# Fitting a helical minibinder to a fungal carbonic anhydrase

An arginine juts from a helix of this Mucoromycotina carbonic anhydrase, and the starting 73-residue minibinder surrounds it with aromatic and acidic side chains.

Target sequence: MFPATTEFDPQRFAKDPQSNKDDKTYKESTTMEPLVLTSQNSNANNDEDCHCGTPATISRFDPNDSSLDGLLMNNRRWVNSIIREDPLFFKNIALRQEPKLLWIGCSDSRAPANQLVQLGPGEIFVHRNIANVVNHSDLNCLSVIQYAVEVLKVEHIIVCGHYNCGGVAAAYGKQQYGLIDNWLRNIKDVYRLHQQELEELDNEEDRIRKLVELNAINSAKNVCHSTIVQNAWKNGRALTVHAWAYAIEDGLVRKLDWSVDNNTTLQHIYHH

Starting binder: SMLTRKEIDEQVDDIEDQFFDLYEKAPSAEVYELFEDFSDKIIDGRMKNDLEKQEDVIDETYEKIREYKEKNR

Predicted structure:
Amino acid sequence: MFPATTEFDPQRFAKDPQSNKDDKTYKESTTMEPLVLTSQNSNANNDEDCHCGTPATISRFDPNDSSLDGLLMNNRRWVNSIIREDPLFFKNIALRQEPKLLWIGCSDSRAPANQLVQLGPGEIFVHRNIANVVNHSDLNCLSVIQYAVEVLKVEHIIVCGHYNCGGVAAAYGKQQYGLIDNWLRNIKDVYRLHQQELEELDNEEDRIRKLVELNAINSAKNVCHSTIVQNAWKNGRALTVHAWAYAIEDGLVRKLDWSVDNNTTLQHIYHH
Amino acid sequence: SMLTRKEIDEQVDDIEDQFFDLYEKAPSAEVYELFEDFSDKIIDGRMKNDLEKQEDVIDETYEKIREYKEKNR
């Protein structure tokens, strides 16, 4: 009798040179506070003007503190900073949400949608998965798309990939990880569709970076091909789907020159 | 109110900085509970635009911080 499961070692993603390059603790600014450094530099007023890389997020999260109360302290400070400027902010967003954007991005801890585009609560609807894949049989992602398009009436859907994506690198390589390998087959299929283009590149790093871009574009195409987006366009909705890529090493999001707001460039077999 | 809104905001920032410093140096449930009580009361006072309540909470909290620091020297 075969074992029921293959052991999955998430540290293998973190230790893979393509997925673990420059593995520093990711610093995230998800708060309305303009400067994360303010809470870390309470000891000196002159530090308020320094935007250089003060490395310490430890003062905000201590991995040896199993209570996680520091995170609740962060949350309260964030709430307080918001209501200082707008006391009704949270009451107002509790009444309804009206985002104009759906973001489909990677679960990678270094690629947080709200921070990358400086949008706050209520301004962006978000789905994240391994390698920002949109699969026609994935009801989780499709349900998010349906809610965004049909209920929230978003005007833009952004599929944002990122360079140095562990999922894309894993799909390119030969190592097997278990259950996740079935998910990664979606990315291998993108490789196969673009095999000639990819194999004309001289080195593995360039191939993987291009596969990041092709995978994001493929996911954006699948958003467009979905019955949800096809129906929205048939009904005259103004809706644009975009493919973007984020570079962790410089923090910049870039357009991949793929943006579609109708069926003109899409194969007729998908058209409603 | 003895304090302006700007002075209240500055003292709230100072108190928050002190609590974060205390927690970073020695995480404890007591520091969190003191911070939680302070923060929830300030949030309530701000939502109600009650400057006197915010001043009272600030004064009370500075004393609680002083007492905590003395106890945990």

That arginine is the target's R76, which shares its helix with M73, R77, N80, I83 and R84. All structures and binding effects here are inferred by computation, not observed. Each step edits the template, meaning the best design so far, and edited positions always belong to the binder.

## 1. F35L

F35, on the binder's second helix, rests against the target's M73 and R76. For binding to the target, F35L is predicted to be unfavorable. The variant cannot be placed reliably; leucine probably covers less of these long side chains than a ring does.

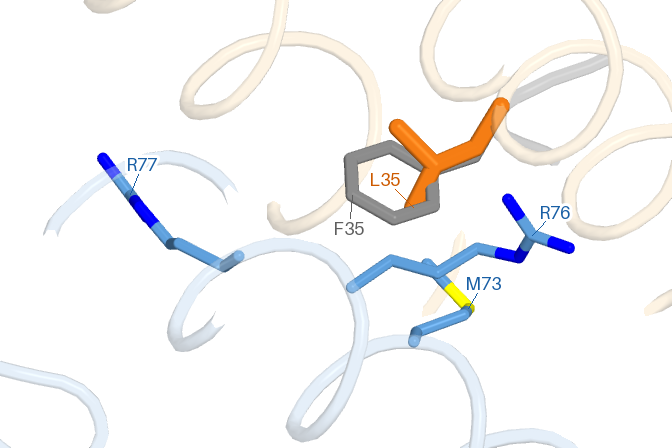
F35L beside M73, R76 and R77, with the old side chain gray, the new one orange and target residues blue. Only one of the repeated predictions is pictured each time, with dashes for its possible hydrogen bonds; some don't hold up in repeat predictions, and the text doesn't count them.

## 2. D9F and R46F

D9, on the first helix, forms a salt bridge with the target's R84. R46, on the second, hydrogen-bonds to target N80 and lies against I83 and the like-charged R84. The computed effect is roughly neutral for binding, so the template stays.

Both new rings touch R84, and F46 also meets I83. Binder R5 gains a salt bridge to target E85, and binder S39 replaces Y32 in hydrogen-bonding to R76. Lost polar bonds may be offset by these gains and by reduced repulsion.

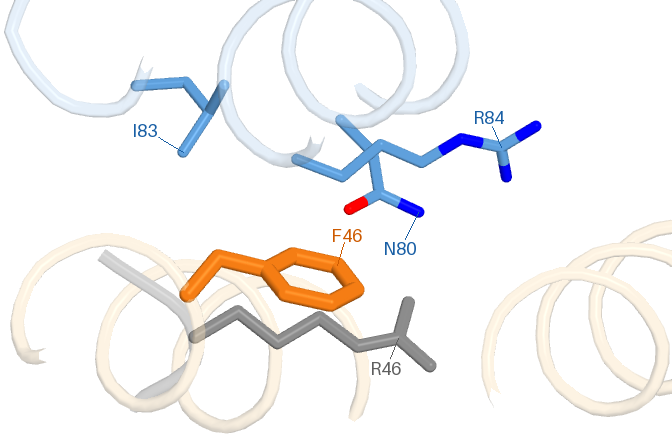
R46F with the target's N80, I83 and R84.

## 3. F20H and E36N

F20, on the first helix, covers the target's M73, N74 and R77, while E36, on the second, pairs with R76. The variant is predicted to bind less strongly than the template. No dependable arrangement emerges. A smaller, more polar ring or the missing negative charge could be responsible.

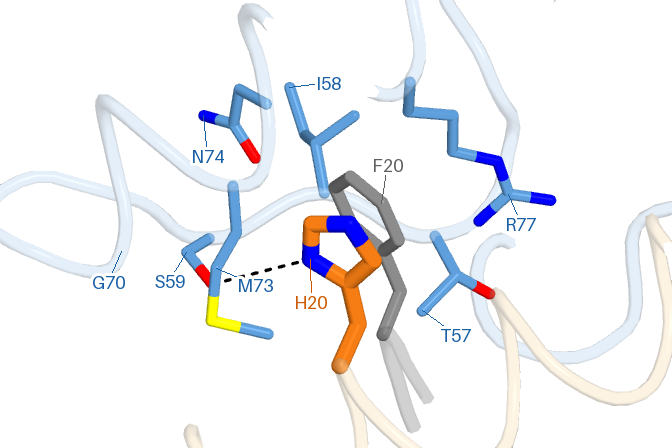
F20H amid target residues including M73, N74 and R77.

## 4. D9W and M47Q

D9 pairs with the target's R84, and M47, on the second helix, grazes target I83 and P87. Together the edits are modelled as favorable, and both enter the template.

W9 spreads over the target's N80, I83 and R84, while Q47 only brushes P87, L88 and K91. The binder shifts: its R5 and R46 gain hydrogen bonds to the backbones of R84 and I83 respectively, R46 releases N80, and S39 takes over from Y32 in bonding to R76. The broad indole plausibly suits this partly nonpolar patch, though either edit could contribute.

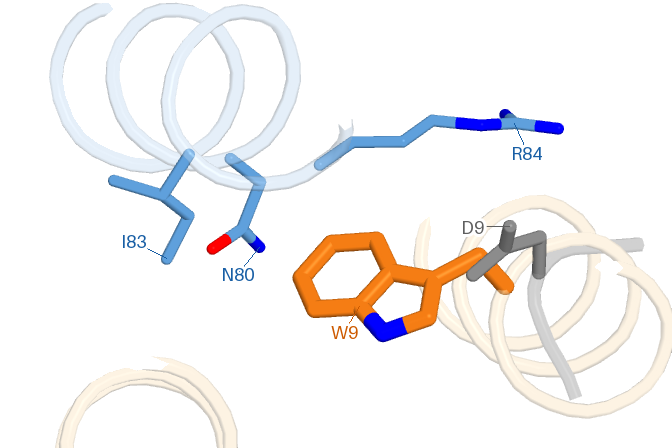
D9W with the target's N80, I83 and R84.

## 5. Y32A and E36D

Y32, on the second helix, lies over the target's D69, L72 and M73, and E36 holds its salt bridge to R76. The predicted effect is strongly unfavorable for binding. The variant's placement is uncertain. Alanine removes the ring and aspartate shortens the acid's reach, so both may loosen this region.

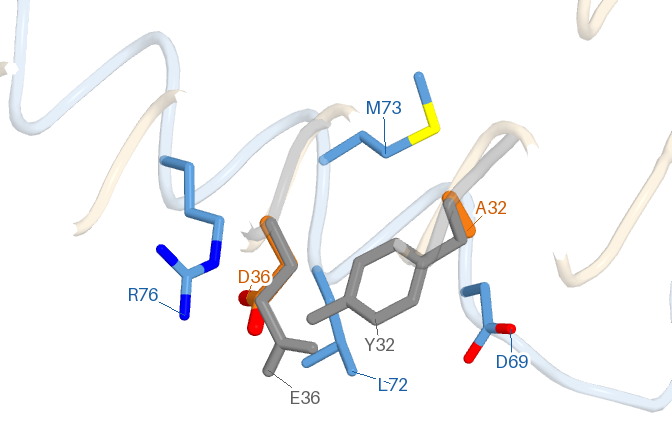
Y32A and E36D laid onto the template's pose, with target D69, L72, M73 and R76.

## 6. W9F

W9 covers the target's N80, I83 and R84. This variant is expected to bind far less strongly than the template. It has no well-defined bound position, perhaps because the smaller ring cannot span the patch. F9 is tolerated in step 2, but alongside F46 and M47, so the requirement seems to depend on its neighbors.

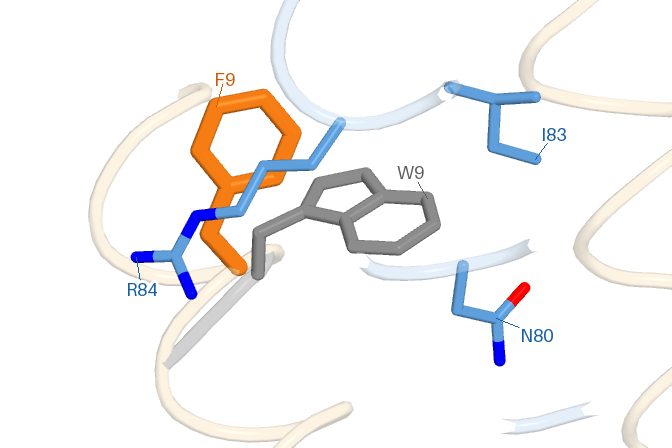
W9F laid onto the template's pose, with target N80, I83 and R84.

## 7. E16A and F20M

E16, on the first helix, forms a salt bridge with the target's R77 and a hydrogen bond with N80. F20 contacts target M73, N74 and R77. The prediction for this pair is very unfavorable, and the contacts cannot be read reliably. R77 would lose an acidic partner and an aromatic neighbor at once, which may explain the large drop.

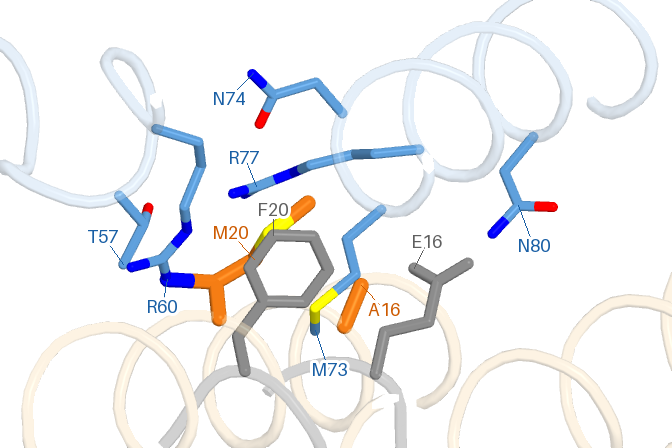
E16A and F20M near the target's M73, N74, R77 and N80.

## 8. D17R and R46M

D17, on the first helix, pairs with the target's R77. R46 bonds to the target backbone at I83 and R84 and leans on I83 and P87. The modelled effect on binding is highly unfavorable, with no trustworthy complex. R17 would face another positive charge, and methionine's side chain cannot donate hydrogen bonds; either could matter.

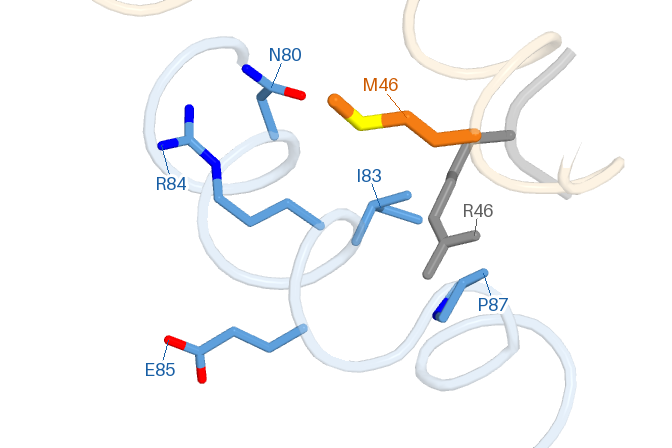
R46M near the target's N80, I83, R84 and P87.

## 9. W9L

W9 sits across the target's N80, I83 and R84. With leucine there, predicted binding is much weaker than the template's. The binding geometry is unresolved. Together with step 6, this suggests that hydrophobicity alone is insufficient here, and that this template relies on the indole's size and shape.

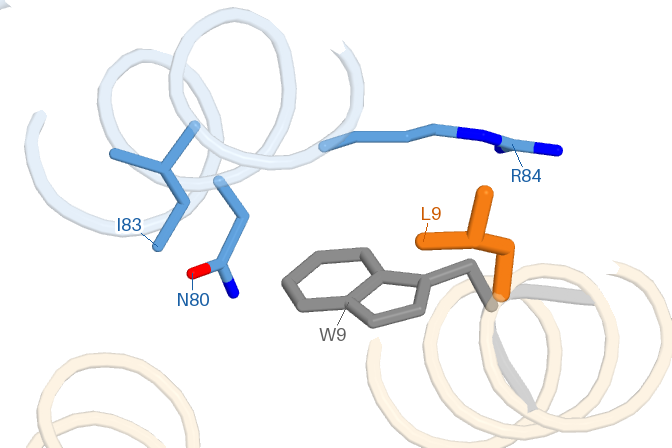
W9L laid onto the template's pose, with target N80, I83 and R84.

## 10. R5S and E24V

At opposite ends of the first helix, R5 hydrogen-bonds to the backbone of target R84, and E24 to target S42. The pair is computed to be unfavorable. Neither replacement keeps a lasting contact with the target. Serine is probably too short to reach, and valine's side chain has no polar group.

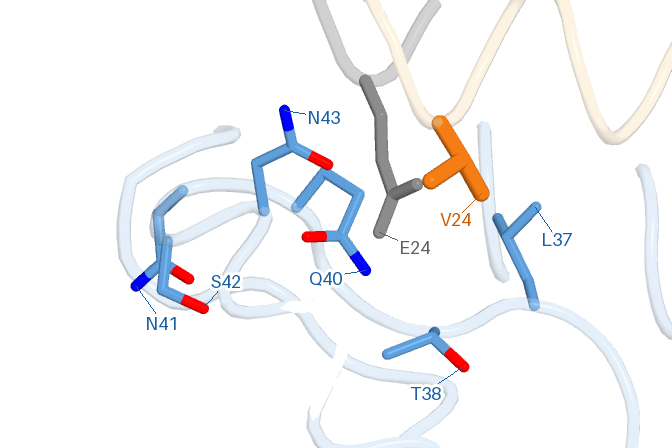
E24V near the target's Q40, N41, S42 and N43.

## 11. F35M and Q47F

F35 presses on the target's M73 and R76, whereas Q47 only skims P87, L88 and K91. The expected effect is strongly unfavorable for binding. No clear docking is found. Losing the ring at 35 would fit step 1, but the bulky newcomer at 47 cannot be excluded.

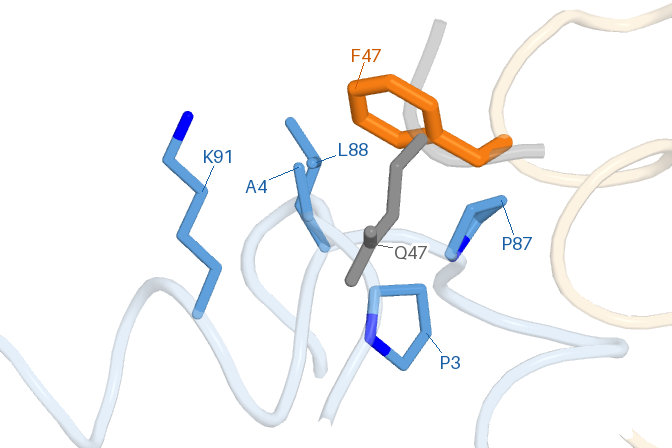
Q47F near the target's P87, L88 and K91.

## 12. E16D and R46M

E16 engages the target's R77 and N80, and R46 holds the target backbone at I83 and R84. The variant is modelled as binding far less strongly than the template, and its orientation is unsettled. Aspartate keeps the charge but may fall short. R46M also appears in step 8, which makes it a suspect, although neither step isolates it.

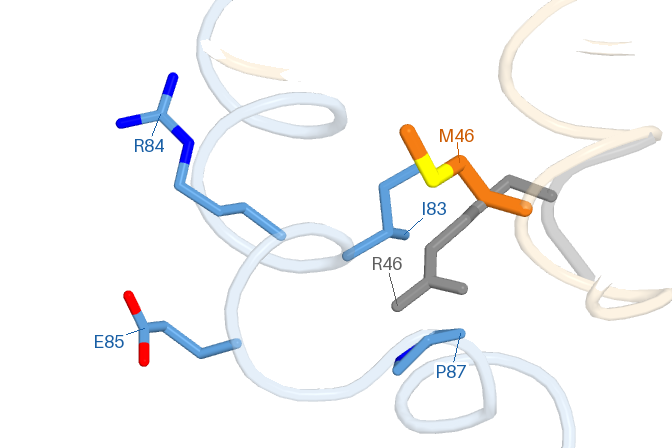
R46M with the target's I83, R84, E85 and P87.

## 13. E10L

E10, on the first helix, makes only glancing contact with the target's R84. E10L comes out as unfavorable in the prediction. The binder shifts, and L10 finds no consistent partner. The contacts don't explain the loss, though removing an acid near an arginine-rich surface might contribute.

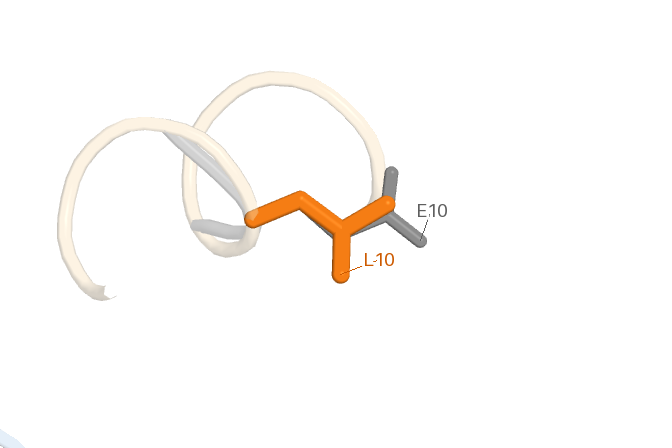
E10L with the old binder laid onto the new pose and no target residue close enough to draw.

## 14. D21S and S39P

D21, on the first helix, has no regular target partner. S39, within the second, touches and hydrogen-bonds to the target's R76. The computed effect is very unfavorable for binding, leaving no reliable picture of the interface. Proline is the likelier cause, since it removes the hydroxyl and tends to disrupt helices, but D21S is not tested separately.

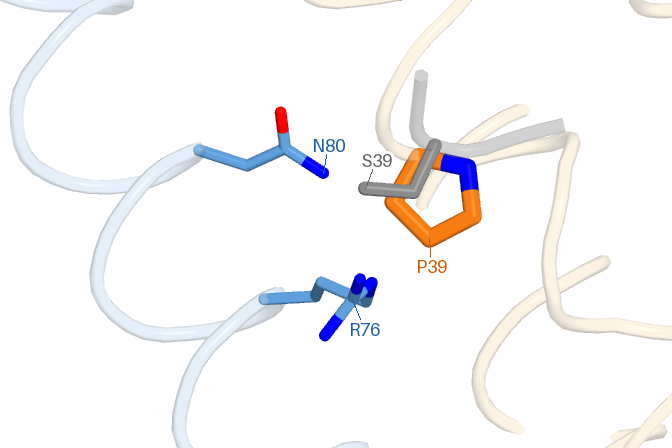
S39P with the target's R76 and N80.

## 15. F35Y

F35 lies against the target's M73 and R76. The variant is predicted to bind more strongly than the template, and it becomes the new template.

Y35 retains that packing and adds a hydrogen bond to the backbone of target R77. As this is a lone edit, the gain belongs to it. Tyrosine likely helps by keeping the ring that leucine and methionine lack while offering a hydroxyl to a nearby polar group.

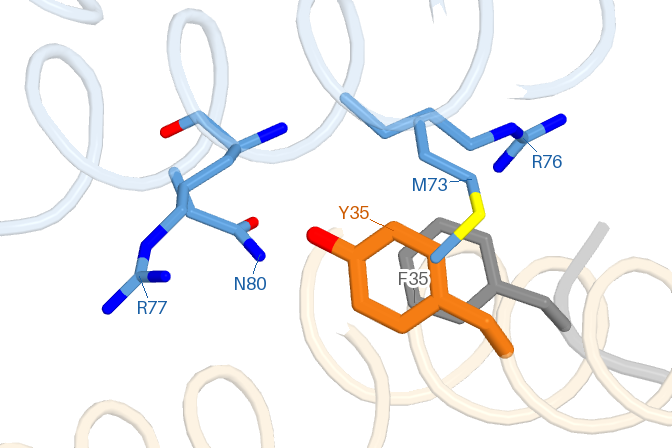
F35Y with the target's M73, R76, R77 and N80.

## 16. E36W

E36 lies along the target's R76 and forms a salt bridge with it. E36W is predicted to be strongly unfavorable. The binder has no convincing placement, probably because charge pairing is lost and a bulky ring must be accommodated. With the paired edits in steps 3 and 5, this suggests that glutamate's charge and length both matter.

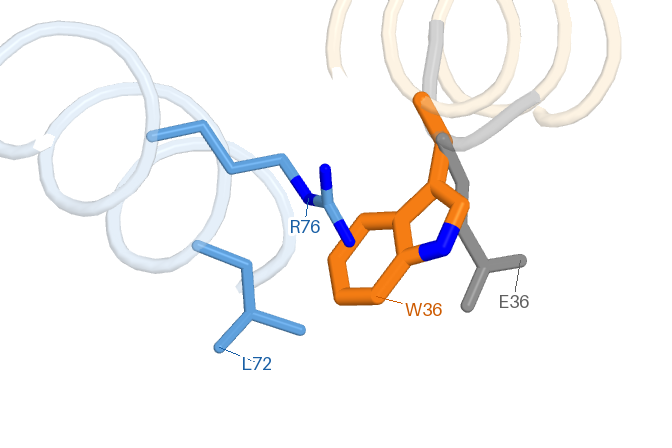
E36W with the target's L72 and R76.

## 17. P27L and S39T

P27, in the loop between the binder's first two helices, scarcely reaches the target's D65, and S39 hydrogen-bonds to R76. The predicted effect is favorable for binding, and both edits are kept.

L27 settles against the target loop at D62, N64 and D65, while T39 preserves the contacts with R76. Binder Y23 gains a hydrogen bond to the backbone of target G70, and binder D13 moves its salt bridge from R77 to R84. Wider loop coverage may explain the gain, but threonine could share the credit.

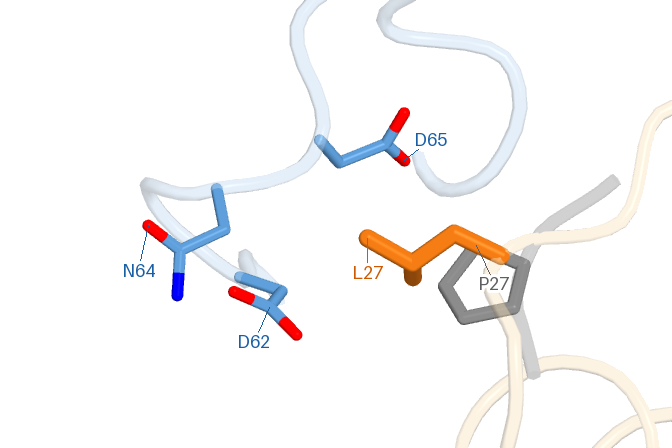
P27L with the target's D62, N64 and D65.

## What this target wants from a binder

The best design overall comes from step 17 and carries D9W, P27L, F35Y, S39T and M47Q. It is predicted to bind far better than the start, with a confidently modelled interface.

Final binder: SMLTRKEIWEQVDDIEDQFFDLYEKALSAEVYELYEDFTDKIIDGRQKNDLEKQEDVIDETYEKIREYKEKNR

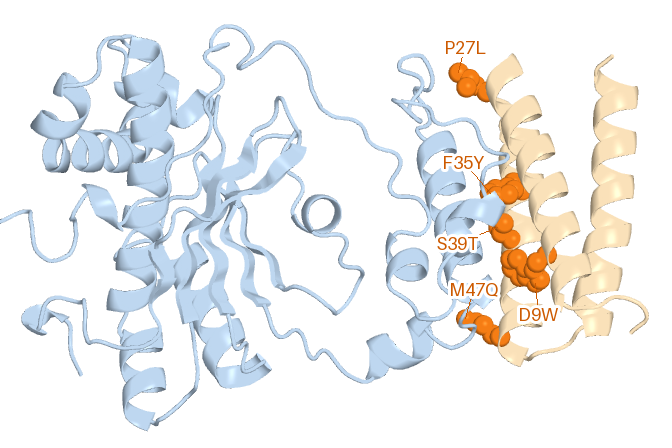
The final complex, with the target pale blue, the binder pale orange and side chains that differ from the start as orange spheres.

The predictions favor aromatic cover around the target's M73, supplied by binder F20, Y23, Y32 and Y35, with tyrosine preferred at 35. They also favor acids facing the target's arginines: binder E36 and D40 at R76, E16 and D17 near R77, and D13 at R84. A small hydroxyl-bearing residue at binder position 39 completes the setting for R76. Of these positions, only 35 and 36 are edited alone; the others rest on paired edits or modelled contacts.

Around the target's I83 and R84, the models favor tryptophan at binder position 9, supported by nonpolar I43 and by R5 and R46 bonding to the target backbone. At the other end, binder L27 extends the interface onto the target loop.

The predictions argue against shrinking the interface rings, even swapping W9 for phenylalanine, and against shortening, removing or reversing the acids that face arginines. They also disfavor a bulky ring at 36, probably proline within the second helix, and treating lightly engaged polar residues such as E10 as free to change.